Client: My target is a cupin domain-containing protein from a Chloroflexota bacterium: MAEKKKSATKLRPVEGQVHEFPVLGEMTGLLQRVRANKSKRTESSLLKTGPFRITVVALDTGGQLQDHAVDGPFTVQCLLGRVALSIGGREHRLTTGDVLVAEAAMPHDISAEEASVLLVTVAAAGP

The starting nanobody is: EVQLVESGGGLVRAGGSLRLSCAASLRTFDDNINAMGWFRQDPGKEREFVAAINWILGTTSYPDSVKGRFTISKDNARNAVYLQMNNLKPEDTAVYYCAVEEKVEPYDFEYVYWGQGTQVTVSS

Co-folded model of the target and the binder:
């Protein structure tokens, strides 16, 4: 049997209650990778466990995330660079260190004014 | 479309070592991949996470049960991952599966491609 019949799975690859991610130490490599991408963007999951999803996003200058929707409250922290984030009919500019918080599921677009790294945390909708 | 082929399983005495290999096809691997990992399963139990390597960041992840004994690595040129298993114990006996994690929605990733599995048996 070459492959399992099952398509998508809900298995989580990360165990334990405490996790450390050296994101700042990896930012140079992440930005180099995004420059090689034709889309000028890369997303990588750090954690998906229960209601939590933590994603690092790298955008080269002019890179965009369009029509991003999440199923719960979320944060976007700019770890490096400068982005414009459109949400709720308003534009928010985030530079290094800034955090935007949405207390509800809200569609958003993000565009990078310079090479940028973002940390996105989602609290997925629960019961 | 990704096809995964595991190899390197077998019978080994407690305290011994094995190295598992998993090779992946290249066709759709690039922009959606997040990680490759190893899982294992005893009959009648749920699959258990064993190791993962983030294809983007190069970071590795292990549960406490194997930390310090197992090491995952990758070979980008061969599109392959390896699991070095040292100091094997009878409780490591299981079928080991290679898997690929991909983006399925914005900010959402799942293990969607799975290999056939390779048997690891650790005898006392």
């Amino acid at each position: 049997m070459a492959e399992k019949k099952k398509s998508a799975t809900k298995l989580r690859p990360v165990e334990g209650q405490v996790h450390e991610f050296p994101v700042l130490g990896e930012m140079t490599g992440l930005l180099q990778r995004v420059r090689a991408n034709k889309s000028k963007r890369t997303e990588s999951s750090l954690l998906k466990t229960g209601p939590f999803r933590i994603t690092v996003v790298a955008l080269d200058t002019g890179g965009q995330l369009q029509d991003h929707a999440v199923d719960g409250p979320f944060t976007v922290q700019c770890l490096l660079g400068r982005v414009a984030l459109s949400i709720g009919g308003r534009e928010h500019r985030l530079t290094t260190g800034d955090v935007l918080v949405a207390e509800a599921a809200m569609p958003h677009d993000i565009s990078a004014e310079e090479a940028s790294v973002l940390l996105v945390t989602v609290a997925a909708a629960g019961p | 479309e990704v096809q995964l082929v595991e190899s390197g399983g077998g019978l080994v005495r407690a305290g011994g070592s094995l190295r598992l290999s998993c090779a992946a096809s290249l066709r759709t691997f690039d922009d959606n991949i997040n990680a490759m990992g190893w899982f294992r399963q005893d009959p009648g139990k749920e699959r258990e996470f064993v190791a993962a390597i983030n294809w983007i960041l190069g970071t590795t992840s292990y549960p406490d049960s194997v930390k310090g004994r197992f090491t995952i690595s990758k070979d980008n040129a061969r599109n392959a991952v390896y699991l070095q298993m040292n100091n094997l114990k009878p409780e490591d006996t299981a079928v080991y599966y290679c898997a690929v994690e991909e983006k399925v929605e914005p900010y959402d990733f799942e293990y969607v491609y799975w290999g056939q599995g390779t048997q690891v048996t650790v005898s006392s």

Where does it sit?

Consultant: With each chain numbered sequentially, its CDR loops gather around the target strand carrying E43, S44 and S45. CDR2 reaches the target helix at L30, while CDR3 meets the basic K48 and R53 and a hydrophobic patch around V120. All structures and binding effects here are computed rather than measured.

Client: What does K103V in CDR3 do?

Consultant: Predicted affinity rises, and this variant becomes the parent sequence. Lysine forms a salt bridge with target E43; valine gives that up but still rests against E43. Elsewhere, binder D31 gains hydrogen bonds to the target backbone and binder E101 meets target K48, though a few other contacts go. The short, branched side chain may let the loops settle more favorably.

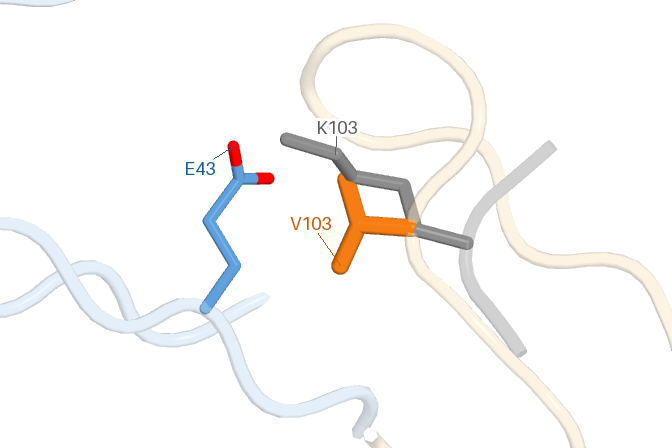
K103V beside target E43, with the old side chain gray, the new one orange and target residues blue. Only one of the repeated predictions is pictured each time, with dashes for its possible hydrogen bonds; some don't hold up in repeat predictions, and the text doesn't count them.

Client: What about P106V with D108P, both in CDR3?

Consultant: The modelled interface deteriorates sharply. In the parent sequence, P106 lies against target L65 and D67, while D108 has no stable contact. The variant cannot be placed reliably. Moving a proline plausibly distorts the loop, but neither swap can be blamed alone.

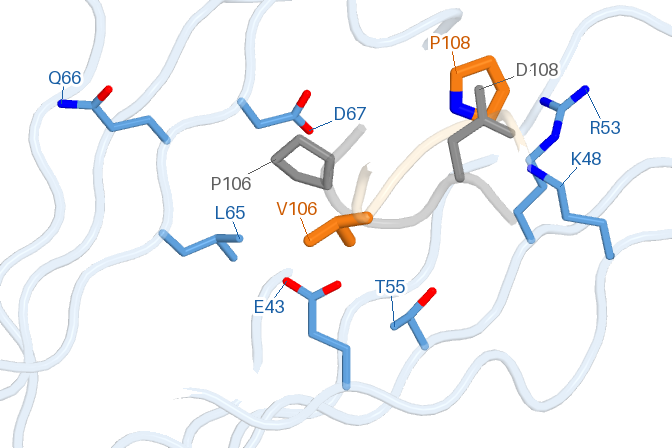
P106V and D108P, with target residues including R53, L65 and D67.

Client: And L57Y in CDR2?

Consultant: Predicted affinity is about level, so leucine stays. Leucine touches target E26, L30 and S44; the larger tyrosine exchanges L30 for L46, and the nanobody shifts. The gains and losses appear to cancel.

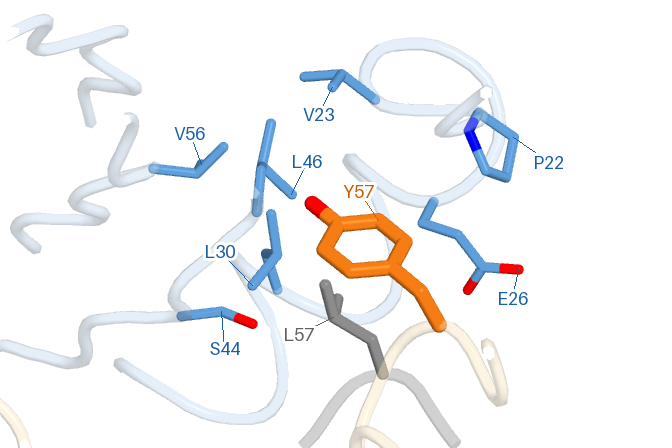
L57Y near target E26, L30, S44 and L46.

Client: How does Y111V in CDR3 fare?

Consultant: Predicted affinity falls, and the swap is dropped. Tyrosine only grazes target T9, whereas valine makes a backbone hydrogen bond with it and lies along T9, K10 and L11. However, binder E101 loses its salt bridge to target K48, which may outweigh those additions.

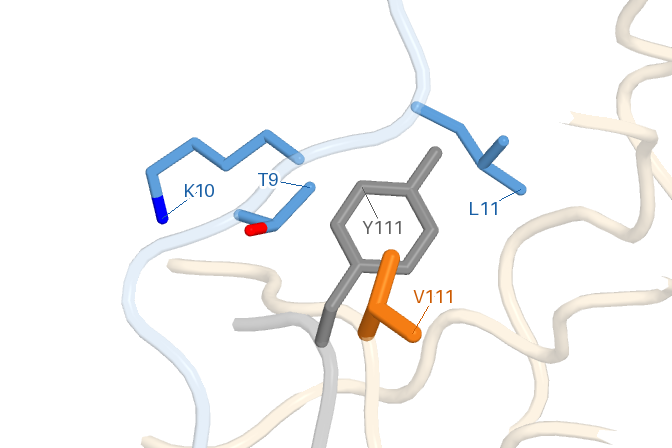
Y111V alongside target T9, K10 and L11.

Client: What happens with D31G in CDR1?

Consultant: There is a steep fall in predicted affinity. Aspartate sits against target N37 and hydrogen-bonds to the backbone of K38 and S39, as well as the S39 side chain. The glycine variant has no dependable pose, suggesting that the carboxylate anchors CDR1 to this target loop. Glycine's flexibility could also contribute.

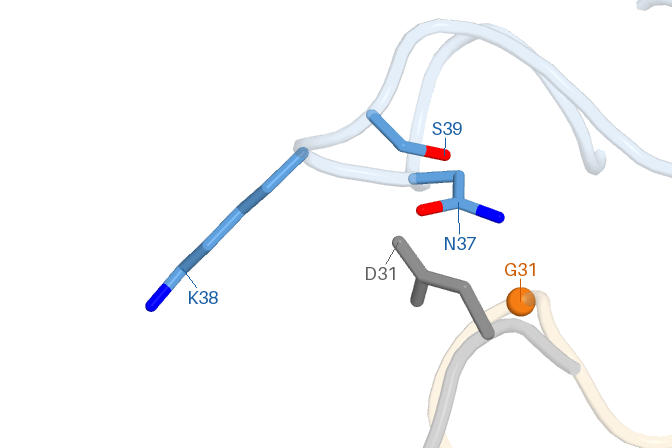
D31G by target N37, K38 and S39.

Client: Suppose CDR3 takes F109W and E110Y together?

Consultant: The modelled interface deteriorates badly. Tryptophan keeps phenylalanine's contacts with target S45, K48 and T55 but loses E43 and S44. Tyrosine reaches target K5 and K6, where glutamate had no regular partner. The salt bridge from binder E101 to target K48 disappears again, perhaps displaced by the added bulk, though the two swaps cannot be separated.

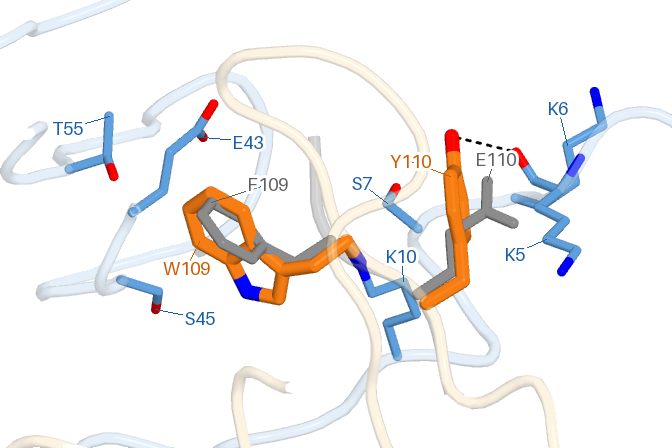
F109W and E110Y, with target residues including K5, K6, S45 and T55.

Client: What does Y107L do in that loop?

Consultant: Predicted affinity falls. Tyrosine fits among target T55, V57, L65, V120 and V122 and hydrogen-bonds to H108. Leucine retains the backbone hydrogen bond to target E43 but rests only against T55, L65 and D67. It is probably too short to fill this pocket, and it has no hydroxyl to offer.

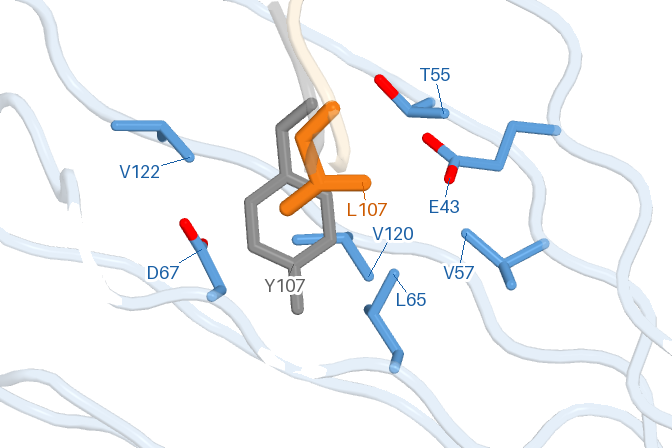
Y107L among target T55, V57, L65, V120 and V122.

Client: And E102D, also in CDR3?

Consultant: The modelled interface deteriorates. Glutamate forms a salt bridge with target K4, while aspartate, one carbon shorter, finds no lasting partner. Binder D31 also loses its hydrogen bonds to the target backbone. Keeping the charge is apparently insufficient without the reach.

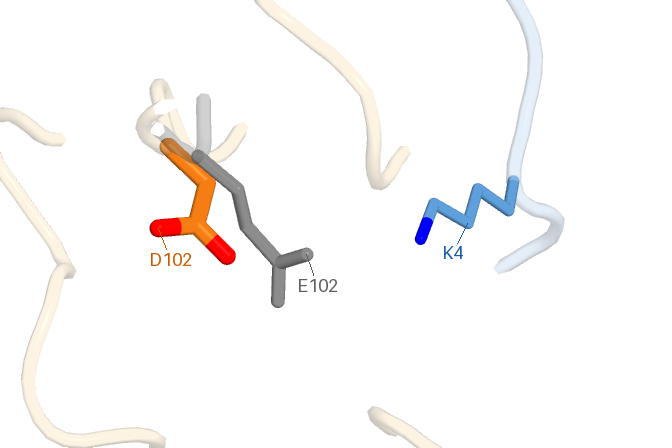
E102D with target K4.

Client: How about D108Y with F109M in CDR3?

Consultant: The modelled interface improves, and both swaps enter the parent sequence. Where aspartate had no stable contact, tyrosine lies against target R53, V70 and D71, hydrogen-bonding to D71's side chain and backbone. Methionine keeps only target S45 from phenylalanine's broader footprint, and the pose shifts. The tyrosine contacts are a tempting explanation, but neither swap is seen alone.

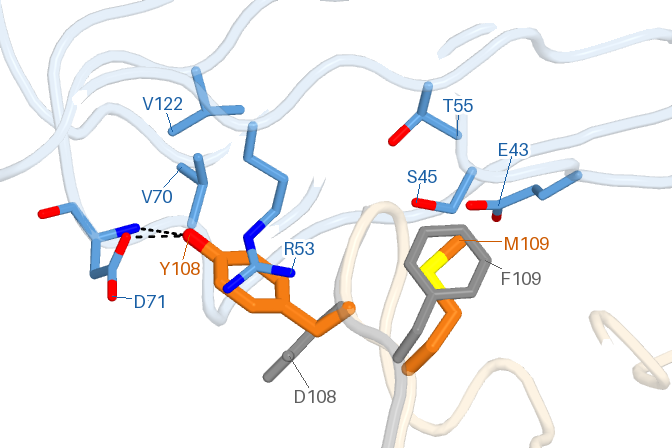
D108Y and F109M, with target residues including S45, R53, V70 and D71.

Client: What follows from E101H in CDR3?

Consultant: Predicted affinity falls heavily. Glutamate pairs with the positive charge of target K48, and with histidine no trustworthy pose emerges. A mostly neutral ring presumably cannot replace that salt bridge.

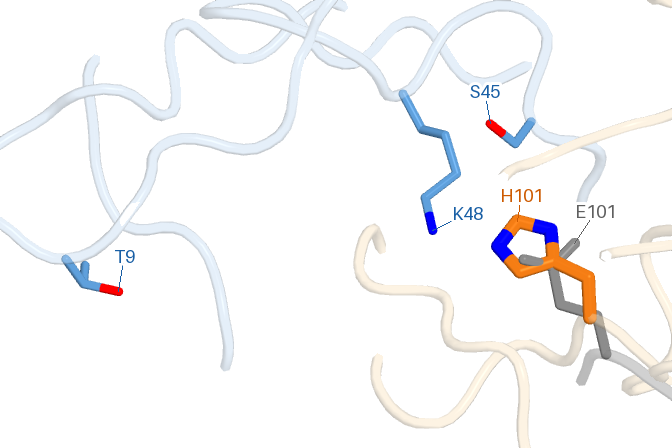
E101H near target T9, S45 and K48.

Client: And A52D in CDR2?

Consultant: Predicted affinity rises, so this swap joins the parent sequence. Alanine has no consistent target contact, but aspartate forms a salt bridge with K48, and binder N34 gains a hydrogen bond to target S45. That lysine seems to accommodate another acidic partner alongside binder E101.

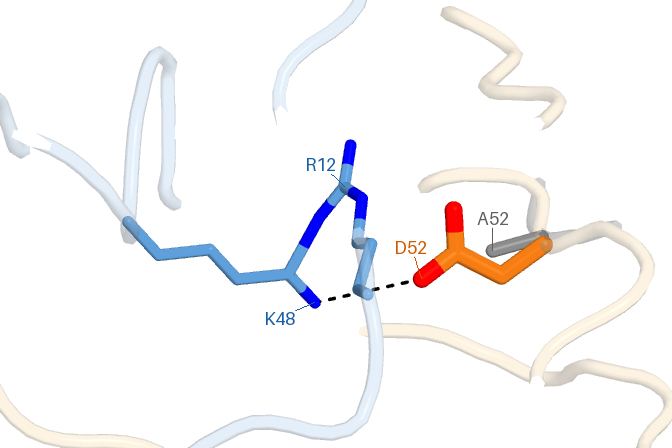
A52D with target R12 and K48.

Client: What about D31W in CDR1 plus E101K in CDR3?

Consultant: The modelled interface deteriorates severely, with no reliable placement for the variant. Tryptophan removes the carboxylate that bonds to target K38 and S39, while lysine puts a positive charge where glutamate paired with target K48. Either could be damaging, given the earlier single swaps at these positions.

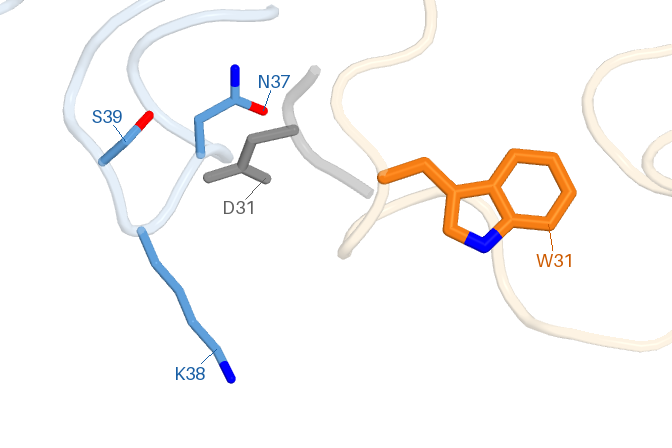
D31W, laid onto the parent sequence's pose, beside target N37, K38 and S39.

Client: How do P106G and Y113D in CDR3 fare together?

Consultant: Predicted affinity falls. Proline rests against target L65 and D67, whereas glycine merely brushes R53 and H68 through V70. Neighboring binder Y107 rearranges, gaining some contacts but losing target V122 and its backbone hydrogen bond to E43. Position 113 has no persistent contact either way. A looser loop is plausible, though Y113D may contribute.

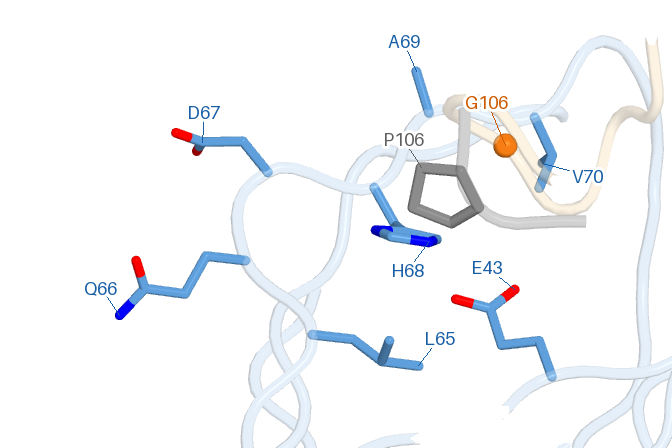
P106G, with target residues including L65, D67, H68 and V70.

Client: What does L57F do in CDR2?

Consultant: The modelled interface is essentially no better or worse, and the parent sequence keeps leucine. Phenylalanine holds on to target E26 and S44 and trades L30 for L46 and V56. As with tyrosine, a ring seems tolerated without benefit.

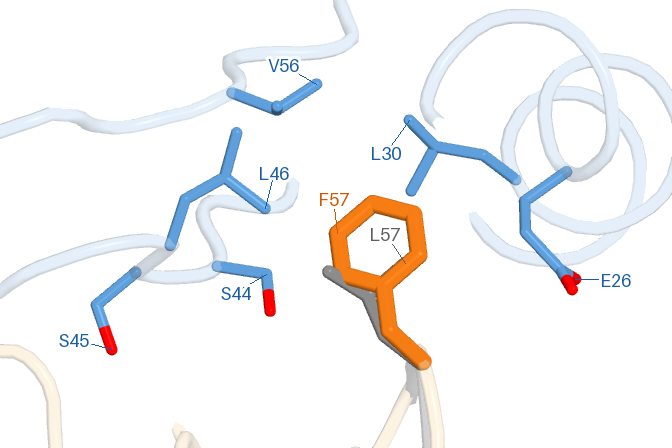
L57F among target E26, L30, S44, L46 and V56.

Client: And V112D in CDR3?

Consultant: Predicted affinity falls a long way. Neither residue steadily touches the target, so direct contacts do not explain it. Binder N34 loses a hydrogen bond to target S45, and binder I56 parts from S44. The new charge might disturb the nanobody's own loop structure.

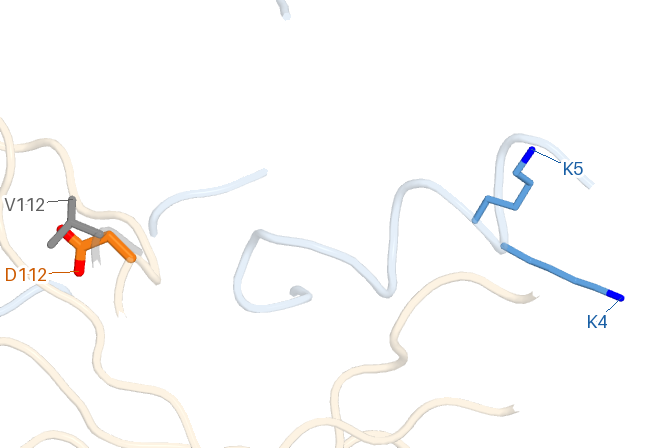
V112D with target K4 and K5.

Client: Which design comes out best overall?

Consultant: The one carrying A52D, K103V, D108Y and F109M. Its predicted affinity is far above the starting design's, with moderate confidence in the modelled interface. Its sequence is: EVQLVESGGGLVRAGGSLRLSCAASLRTFDDNINAMGWFRQDPGKEREFVADINWILGTTSYPDSVKGRFTISKDNARNAVYLQMNNLKPEDTAVYYCAVEEVVEPYYMEYVYWGQGTQVTVSS

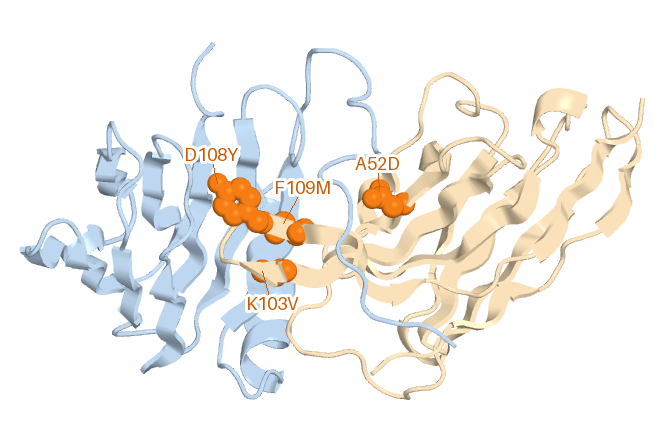
The final complex, with the target pale blue, the binder pale orange and side chains that differ from the start as orange spheres.

Client: What does this target want from a binder?

Consultant: The predictions favor acidic side chains at binder positions 52 and 101 to pair with target K48, and aspartate at 31 to hydrogen-bond with the target's K38 and S39 loop. In CDR3, they favor valine over lysine at 103, tyrosine at 107 to fill the pocket by target H108, and Y108 with M109 as a pair. Binder position 57 accepts leucine or an aromatic ring about equally.

They also favor keeping binder E102, Y111 and V112, and probably P106, although that proline changes only alongside other swaps. Avoid removing or reversing the acidic anchors, shrinking Y107, adding bulk at 109 and 110 together, or putting aspartate at 112. New peripheral contacts are not predicted to make up for losing the salt bridge between binder E101 and target K48.